The target is a Hikeshi-like C-terminal domain-containing protein from Chlorophyta.

Target sequence: MSASGPVFAVLFVGNSFPIPSTSLQQVDATHWVLDVCAAVGPNYQDLKDVCLFLTQPGSLDATCALGLYVSVGGSGWSYRGCVAASRPSEVMPLLWPESSQPPGPGAVQIGISLEPAQEVAEKEAPKVAAKGDFARRVGLDLFRYLESFNIPEQYLPSSILDRWFQKFQHKLQKDPDFLTRQADAL

Starting minibinder: MSVAEKLKRAFVKQVLEVLENGASEEERAEIFERHLREAFGGKDIEDVEAEIRKLSPEELVEAAIEMLELLPEILKNPQAFKEALEQ

Predicted starting complex, target first:
């Protein structure tokens, strides 16, 4: 039977075969849910990445995107990324929300949502923040490496990296598309 | 190339590789060491670091600031930096 909606699959990178959209529970016309532990076992925290991809050209309208979300034990839904007809596949970090108690059966979930592409664009700001965090981590690596050469503090005060990072973050805030323009080319 | 230019070249290559492939903190250090050795003609890391120690504190700090300032530009257009390194 030909589906009238998007045709997609998810893959837990390194940990599963492709899971087609027909194996997810469709809860309404625009939402699908996957019970992660039922699909790949109880050790969900070992899963680091998930790939979402379209499997049928033309099944997703050009004005829409599929958003991917994660949830653990009633934590609410946390956005992780999207695909669209113009970019039909994406690998996303799962970054499971912390839970103070072990999640009950069926409480570890992936959610897929069919959304207007413009609304998904508003959720991409966390990905820009992740590139900012990447820059901070690599800058710190460099600073610590150079400190290993025992440079006198008057030449390499500890505040240099902090001031640089503050300027970098202000640049990102003033231009929300700063790093996103480069990501579109990837 | 000067020692400072070799440092910057190794840093840019590290950032590009980590950006493309991901890396833990330990892996980032290993990637940087590999590119340092390559930039210095394949010398052992101890010899490379001995050459870096010949820089004055001012020269080393200047290089560090320049590398930090390159980082957002690499993230903005990594392909341009890949092409520049091939020349």
């Amino acid at each position: 039977m030909s589906a009238s909606g998007p045709v997609f699959a998810v893959l837990f990178v390194g940990n599963s075969f492709p899971i087609p959209s027909t194996s997810l529970q469709q809860v309404d016309a625009t939402h699908w849910v996957l019970d992660v532990c039922a699909a790949v076992g109880p050790n969900y925290q070992d899963l680091k990445d998930v790939c979402l991809f379209l499997t049928q050209p033309g099944s997703l309208d050009a004005t829409c995107a599929l958003g991917l979300y994660v949830s653990v034990g009633g934590s609410g839904w946390s956005y992780r990324g999207c695909v669209a007809a113009s970019r039909p596949s994406e690998v996303m970090p799962l970054l499971w929300p912390e839970s103070s108690q072990p999640p009950g059966p069926g409480a570890v979930q992936i959610g897929i949502s069919l959304e207007p592409a413009q609304e998904v664009a508003e959720k991409e700001a966390p990905k820009v923040a992740a590139k900012g965090d990447f820059a901070r981590r690599v800058g710190l690596d460099l600073f610590r490496y150079l400190e290993s050469f025992n440079i006198p503090e008057q030449y390499l005060p500890s505040s240099i990296l902090d001031r640089w990072f503050q300027k970098f973050q202000h640049k990102l805030q003033k231009d929300p598309d700063f790093l996103t323009r480069q990501a579109d080319a990837l | 190339m000067s020692v400072a230019e070799k440092l910057k070249r190794a840093f840019v290559k590290q950032v590009l590789e980590v950006l493309e492939n991901g890396a833990s903190e330990e892996e980032r250090a290993e990637i940087f060491e590999r590119h340092l050795r390559e930039a210095f003609g394949g010398k052992d890391i101890e010899d490379v670091e001995a050459e870096i120690r010949k820089l004055s504190p001012e020269e080393l700090v200047e290089a560090a600031i320049e590398m930090l300032e390159l980082l957002p530009e690499i993230l903005k257009n990594p392909q341009a930096f890949k092409e520049a390194l091939e020349q």

All structures and outcomes here are computed predictions, unconfirmed by experiment.

The first variant puts phenylalanine in place of the binder's Leu7, alanine in place of Val18, leucine in place of Ile52 and leucine in place of Lys76. Leu7 has no steady contact, while the others touch the target's Phe134, Phe149 and Phe178/Gln182, respectively. How should it rank against the reference, the best design so far?

It is predicted to bind about equally, so the starting design stays. Phe7 reaches the target's Tyr145 and Leu146, and Leu76 meets Leu172, but binder residues 60 and 64 leave Leu146. Gains and losses may cancel.

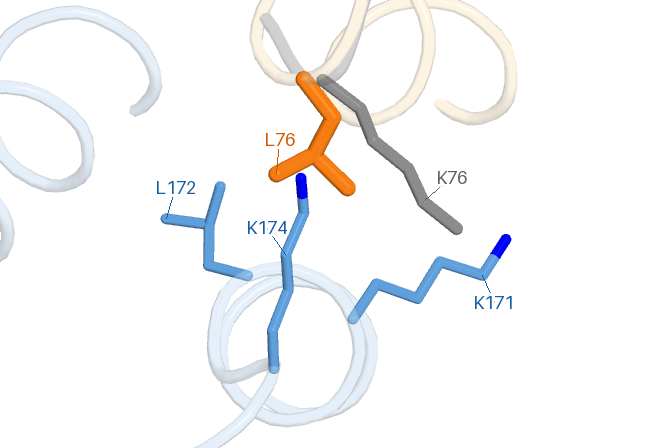
Leucine (orange) in place of Lys76 (gray), with the target's Lys171, Leu172 and Lys174 (blue). These views use one predicted model apiece and draw its polar contacts as dashes; only those that persist from model to model count as bonds in the text.

The binder's Arg53 lies against the target's Phe149. Does aspartate in its place weaken binding?

Yes, in the prediction, and the edit is dropped. Asp53 only grazes Phe149 and Asn150. Arginine's long side chain can cover an aromatic ring, which a short carboxylate probably cannot.

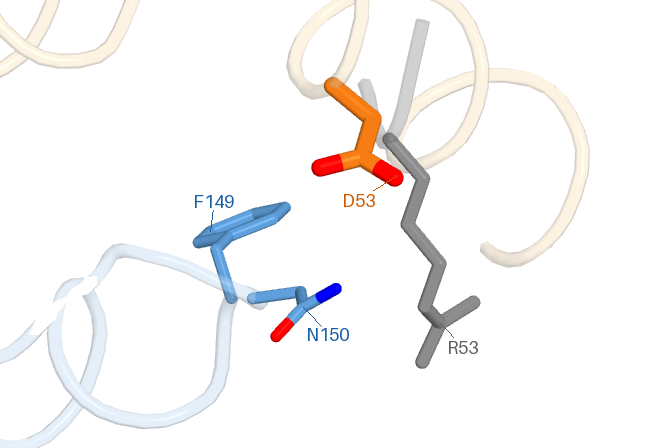
Aspartate in place of Arg53, with the target's Phe149 and Asn150.

The binder's Phe32 and Leu36 touch the target's Tyr145, Val61 touches Tyr155 and Leu156, and Lys76 sits near the like-charged Arg181. True or false: tryptophan in place of Phe32, arginine in place of Leu36, glycine in place of Val61 and phenylalanine in place of Lys76 together change little.

False; predicted binding improves, and this becomes the reference. The binder shifts, with Trp32 and Arg36 still on Tyr145, Gly61 making little contact, and Phe76 against the target's Phe168 and Phe178. Trading charge repulsion for aromatic packing may help, but no edit can be credited alone.

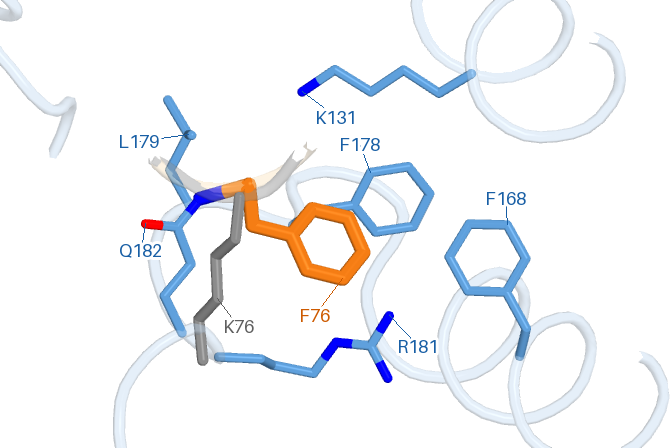
Phenylalanine in place of Lys76, with target residues including Phe168, Phe178 and Arg181.

The binder's Leu75 rests on the target's Phe134, Ala135 and Phe168. Where does valine in its place rank?

It comes out level with the reference, so leucine stays. Val75 keeps Phe134 and Ala135 and exchanges Phe168 for Lys131, suggesting that a smaller hydrophobic residue suffices.

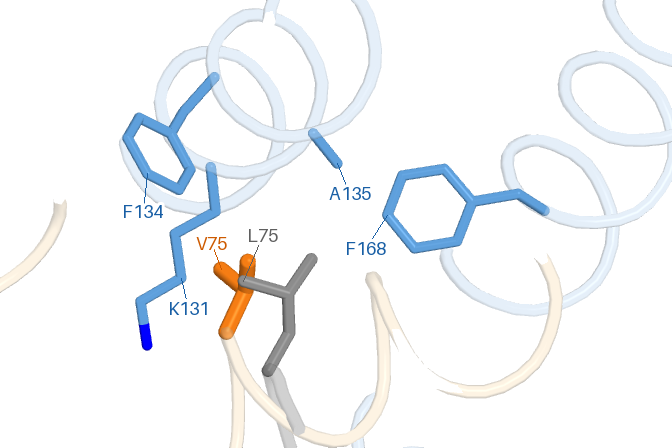
Valine in place of Leu75, with the target's Lys131, Phe134, Ala135 and Phe168.

The binder's Arg28 forms a salt bridge with the target's Asp141, Trp32 touches Tyr145, Leu68 touches Leu142, Phe143 and Trp164, and Phe76 touches Phe168 and Phe178. Is binding poorer with tyrosine in place of Arg28, isoleucine in place of Trp32, tyrosine in place of Leu68 and glutamate in place of Phe76?

Yes, it is predicted to be, and the reference stands. The pose moves, and Tyr68 hydrogen-bonds to the target's backbone. However, the Asp141 bridge disappears, Ile32 leaves Tyr145, and Glu76 merely brushes Lys171. Any of these losses could contribute.

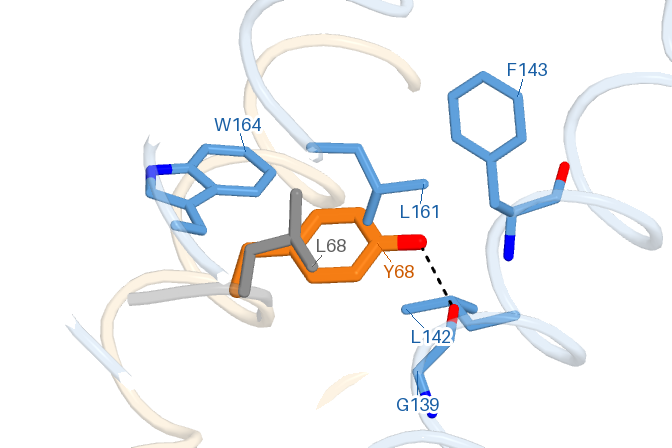
Tyrosine in place of Leu68, with the target's Gly139, Leu142, Phe143, Leu161 and Trp164.

The binder's Gln14 hardly reaches the target's Val138. True or false: tyrosine in its place makes little difference.

True, as modelled, and glutamine stays. Tyr14 packs against Val138 and hydrogen-bonds to Asp141, so the new contacts do not explain the unchanged ranking.

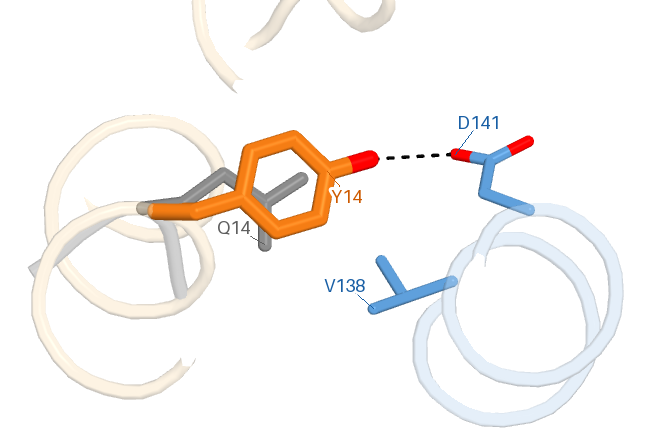
Tyrosine in place of Gln14, with the target's Val138 and Asp141.

The binder's Pro72, in its fourth helix, sits against the target's Trp164 and Phe168. How does threonine in its place compare?

It ranks above the reference in predicted binding and is carried forward. Thr72 keeps Phe168 and hydrogen-bonds to Trp164, while the binder's Leu75 gains a backbone hydrogen bond to the target's Lys131. Threonine probably suits this spot by offering both a methyl group for packing and a polar hydroxyl.

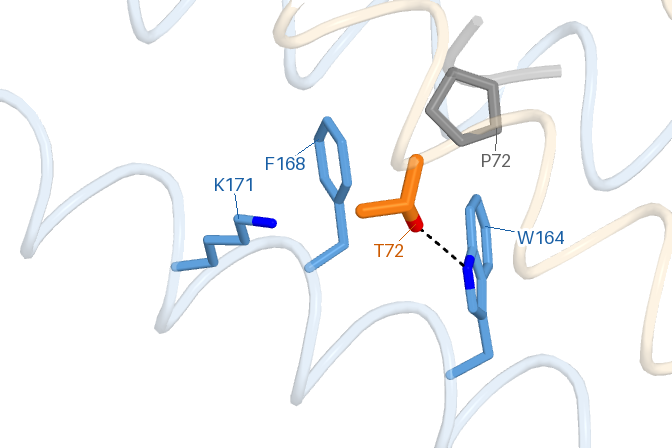
Threonine in place of Pro72, with the target's Trp164, Phe168 and Lys171.

The binder's Leu68 now contacts the target's Leu142 and Trp164. Would tyrosine in its place, with no other edit, bind more poorly?

No, it is predicted to bind more strongly and becomes the reference. Tyr68 packs among the target's Gly139, Leu142, Ile160, Leu161 and Trp164, and hydrogen-bonds to the backbone of Gly139 and Phe143. The ring seems to fill a hydrophobic pocket while its hydroxyl finds polar partners. The earlier setback with Tyr68 therefore probably came from the accompanying edits.

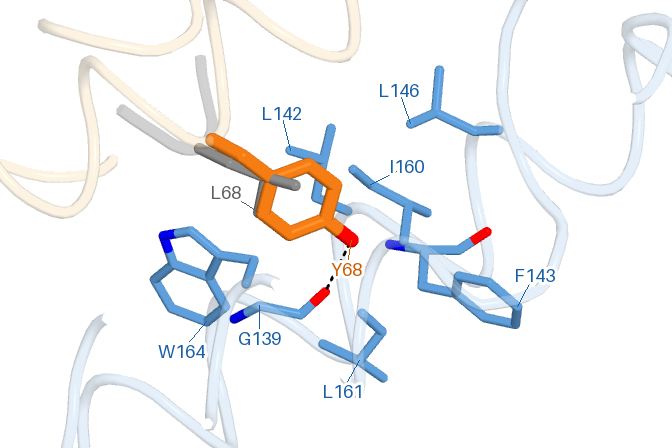
Tyrosine in place of Leu68, with target residues including Gly139, Phe143, Ile160 and Trp164.

The binder's Arg37 has no steady contact, Gly61 skims the target's Tyr155 and Leu156, Tyr68 occupies its pocket, and Thr72 bonds to Trp164. True or false: glutamine in place of Arg37, valine in place of Gly61, leucine in place of Tyr68 and glycine in place of Thr72 leave binding much the same.

False; predicted binding deteriorates sharply, and the variant is discarded. Val61 regains packing, but Leu68 cannot bond to the backbone of Gly139 and Phe143, and Gly72 scarcely contacts Trp164 or Phe168. Losing two individually helpful residues is the likeliest cause, and glycine may also loosen the helix.

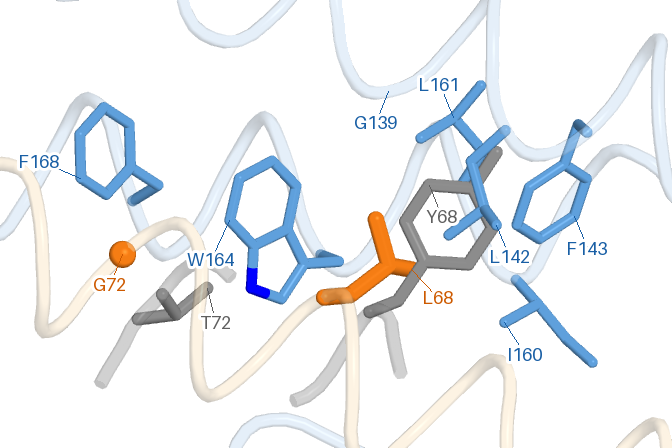
Leucine in place of Tyr68 and glycine in place of Thr72, with target residues including Gly139, Phe143, Trp164 and Phe168.

The binder's Ile65 lightly touches the target's Tyr155, Leu156 and Ile160. Where should leucine in its place rank?

The prediction puts it level with the reference, which is kept. Leu65 sits more closely against Leu156 and Ile160, but exchanging these similar side chains apparently adds little.

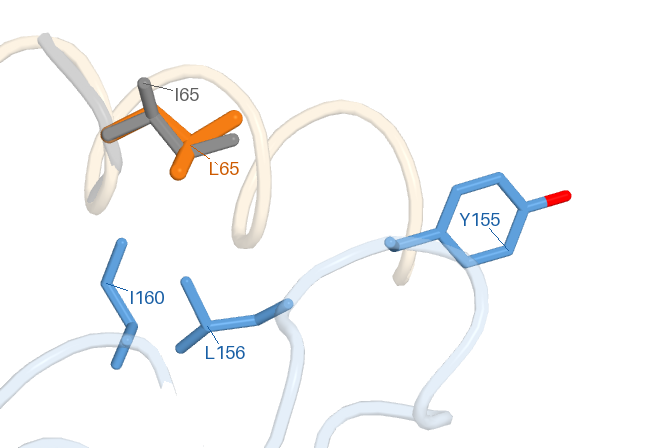
Leucine in place of Ile65, with the target's Tyr155, Leu156 and Ile160.

The binder's Val15 grazes the target's Phe134 and Val138. Does threonine in its place cost any binding?

No, computed binding is comparable, and valine stays. Thr15 has a similar shape and equally faint contacts, so there is probably little to lose.

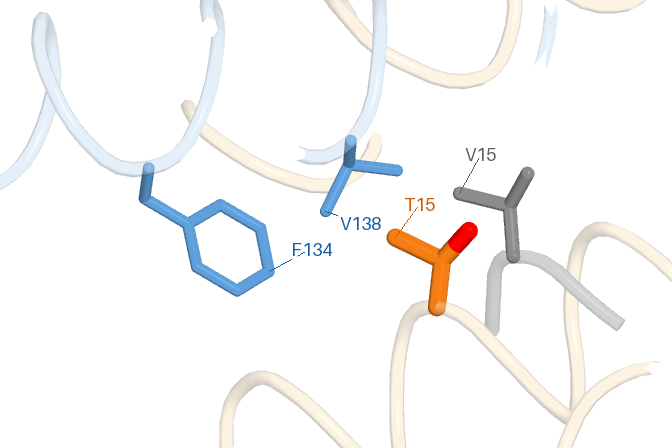
Threonine in place of Val15, with the target's Phe134 and Val138.

The binder's Phe76 now lies against the target's Phe168, Lys171, Leu172 and Asp175. True or false: methionine in its place has little effect.

True, by prediction, and phenylalanine is retained. Met76 keeps only Lys171, so the ring's wider contacts appear dispensable in this design.

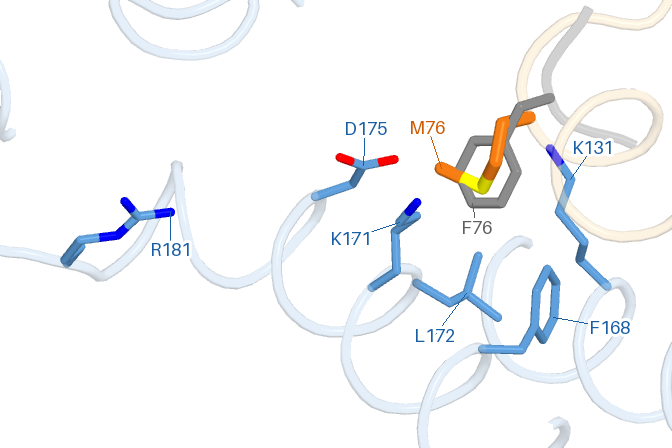
Methionine in place of Phe76, with target residues including Phe168, Lys171, Leu172 and Asp175.

The binder's Leu19 touches the target's Phe134, Arg28 pairs with Asp141, and Pro57 and Glu58 rest on Tyr155. How does a variant rank with glutamine in place of Leu19, histidine in place of Arg28, asparagine in place of Pro57 and isoleucine in place of Glu58?

It falls below the reference in predicted binding and is set aside. Gln19, Asn57 and Ile58 keep their partners, but His28 loses the salt bridge, and the binder's Glu25 loses its own with the target's Arg144. The broken charge pairs are plausible causes, though neither is tested alone.

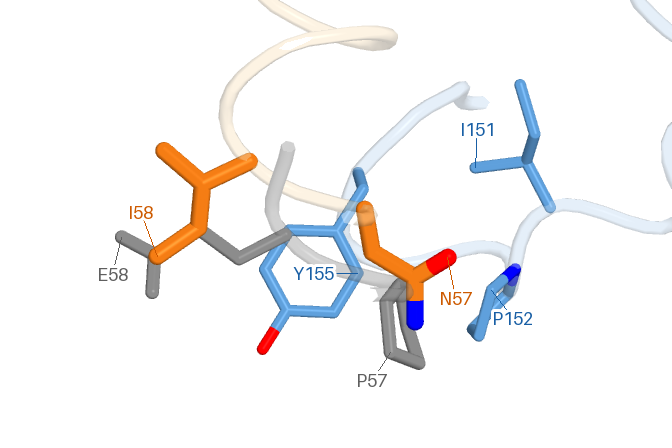
Asparagine in place of Pro57 and isoleucine in place of Glu58, with the target's Ile151, Pro152 and Tyr155.

The binder's Leu19 leans on the target's Phe134. Is methionine in its place a weaker choice?

No, modelled binding is similar, and leucine stays. Met19 covers the same ring, as might be expected of a hydrophobic side chain of similar size.

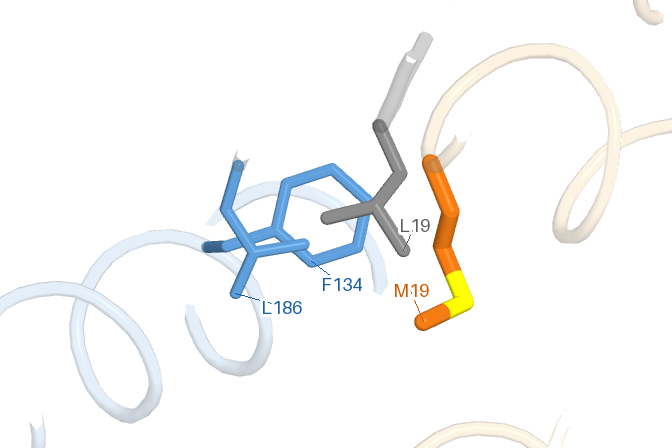
Methionine in place of Leu19, with the target's Phe134 and Leu186.

The binder's Ala64 nestles against the target's Leu146 and Leu156. True or false: lysine in its place hardly matters.

False; predicted binding worsens, so alanine stays. Lys64 keeps both leucines and bonds to the backbone of the target's Tyr155, but the binder's Tyr68 loses Ile160 and Arg53 loses a hydrogen bond to Ser148. A long, charged side chain probably crowds this hydrophobic spot.

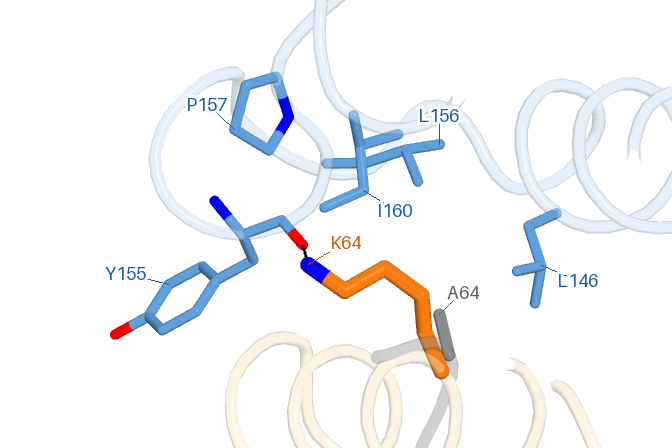
Lysine in place of Ala64, with target residues including Leu146, Tyr155 and Leu156.

The best design carries Trp32, Arg36, Gly61, Tyr68, Thr72 and Phe76, and is predicted to bind far better than the starting one, with a confidently modelled interface.

Final sequence: MSVAEKLKRAFVKQVLEVLENGASEEERAEIWERHRREAFGGKDIEDVEAEIRKLSPEELGEAAIEMYELLTEILFNPQAFKEALEQ

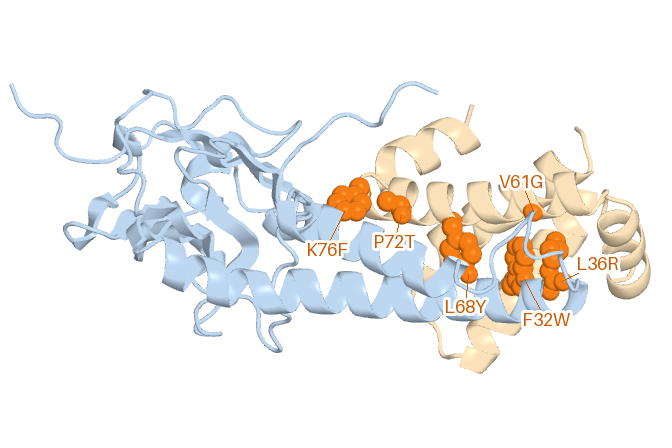
The final complex, with the target pale blue, the binder pale orange and the changed side chains as orange spheres.

The predictions favor a binder whose fourth helix covers the target's hydrophobic face while supplying well-placed hydrogen bonds. The clearest preferences are tyrosine at binder position 68, reaching the backbone of the target's Gly139 and Phe143, and threonine at 72, bonding to Trp164. They also favor small alanine at 64 against Leu146 and Leu156, and long arginine at 53 over Phe149.

With less certainty, they favor keeping the binder's Glu25 and Arg28 paired with the target's Arg144 and Asp141, and an aromatic residue at 32 against Tyr145. Binder positions 19, 65, 75 and 76 tolerate the hydrophobic alternatives tried, and added contact at 14 brings no predicted gain. The choices to avoid are aspartate at 53, lysine at 64, and giving up the side-chain hydrogen bonds at 68 and 72.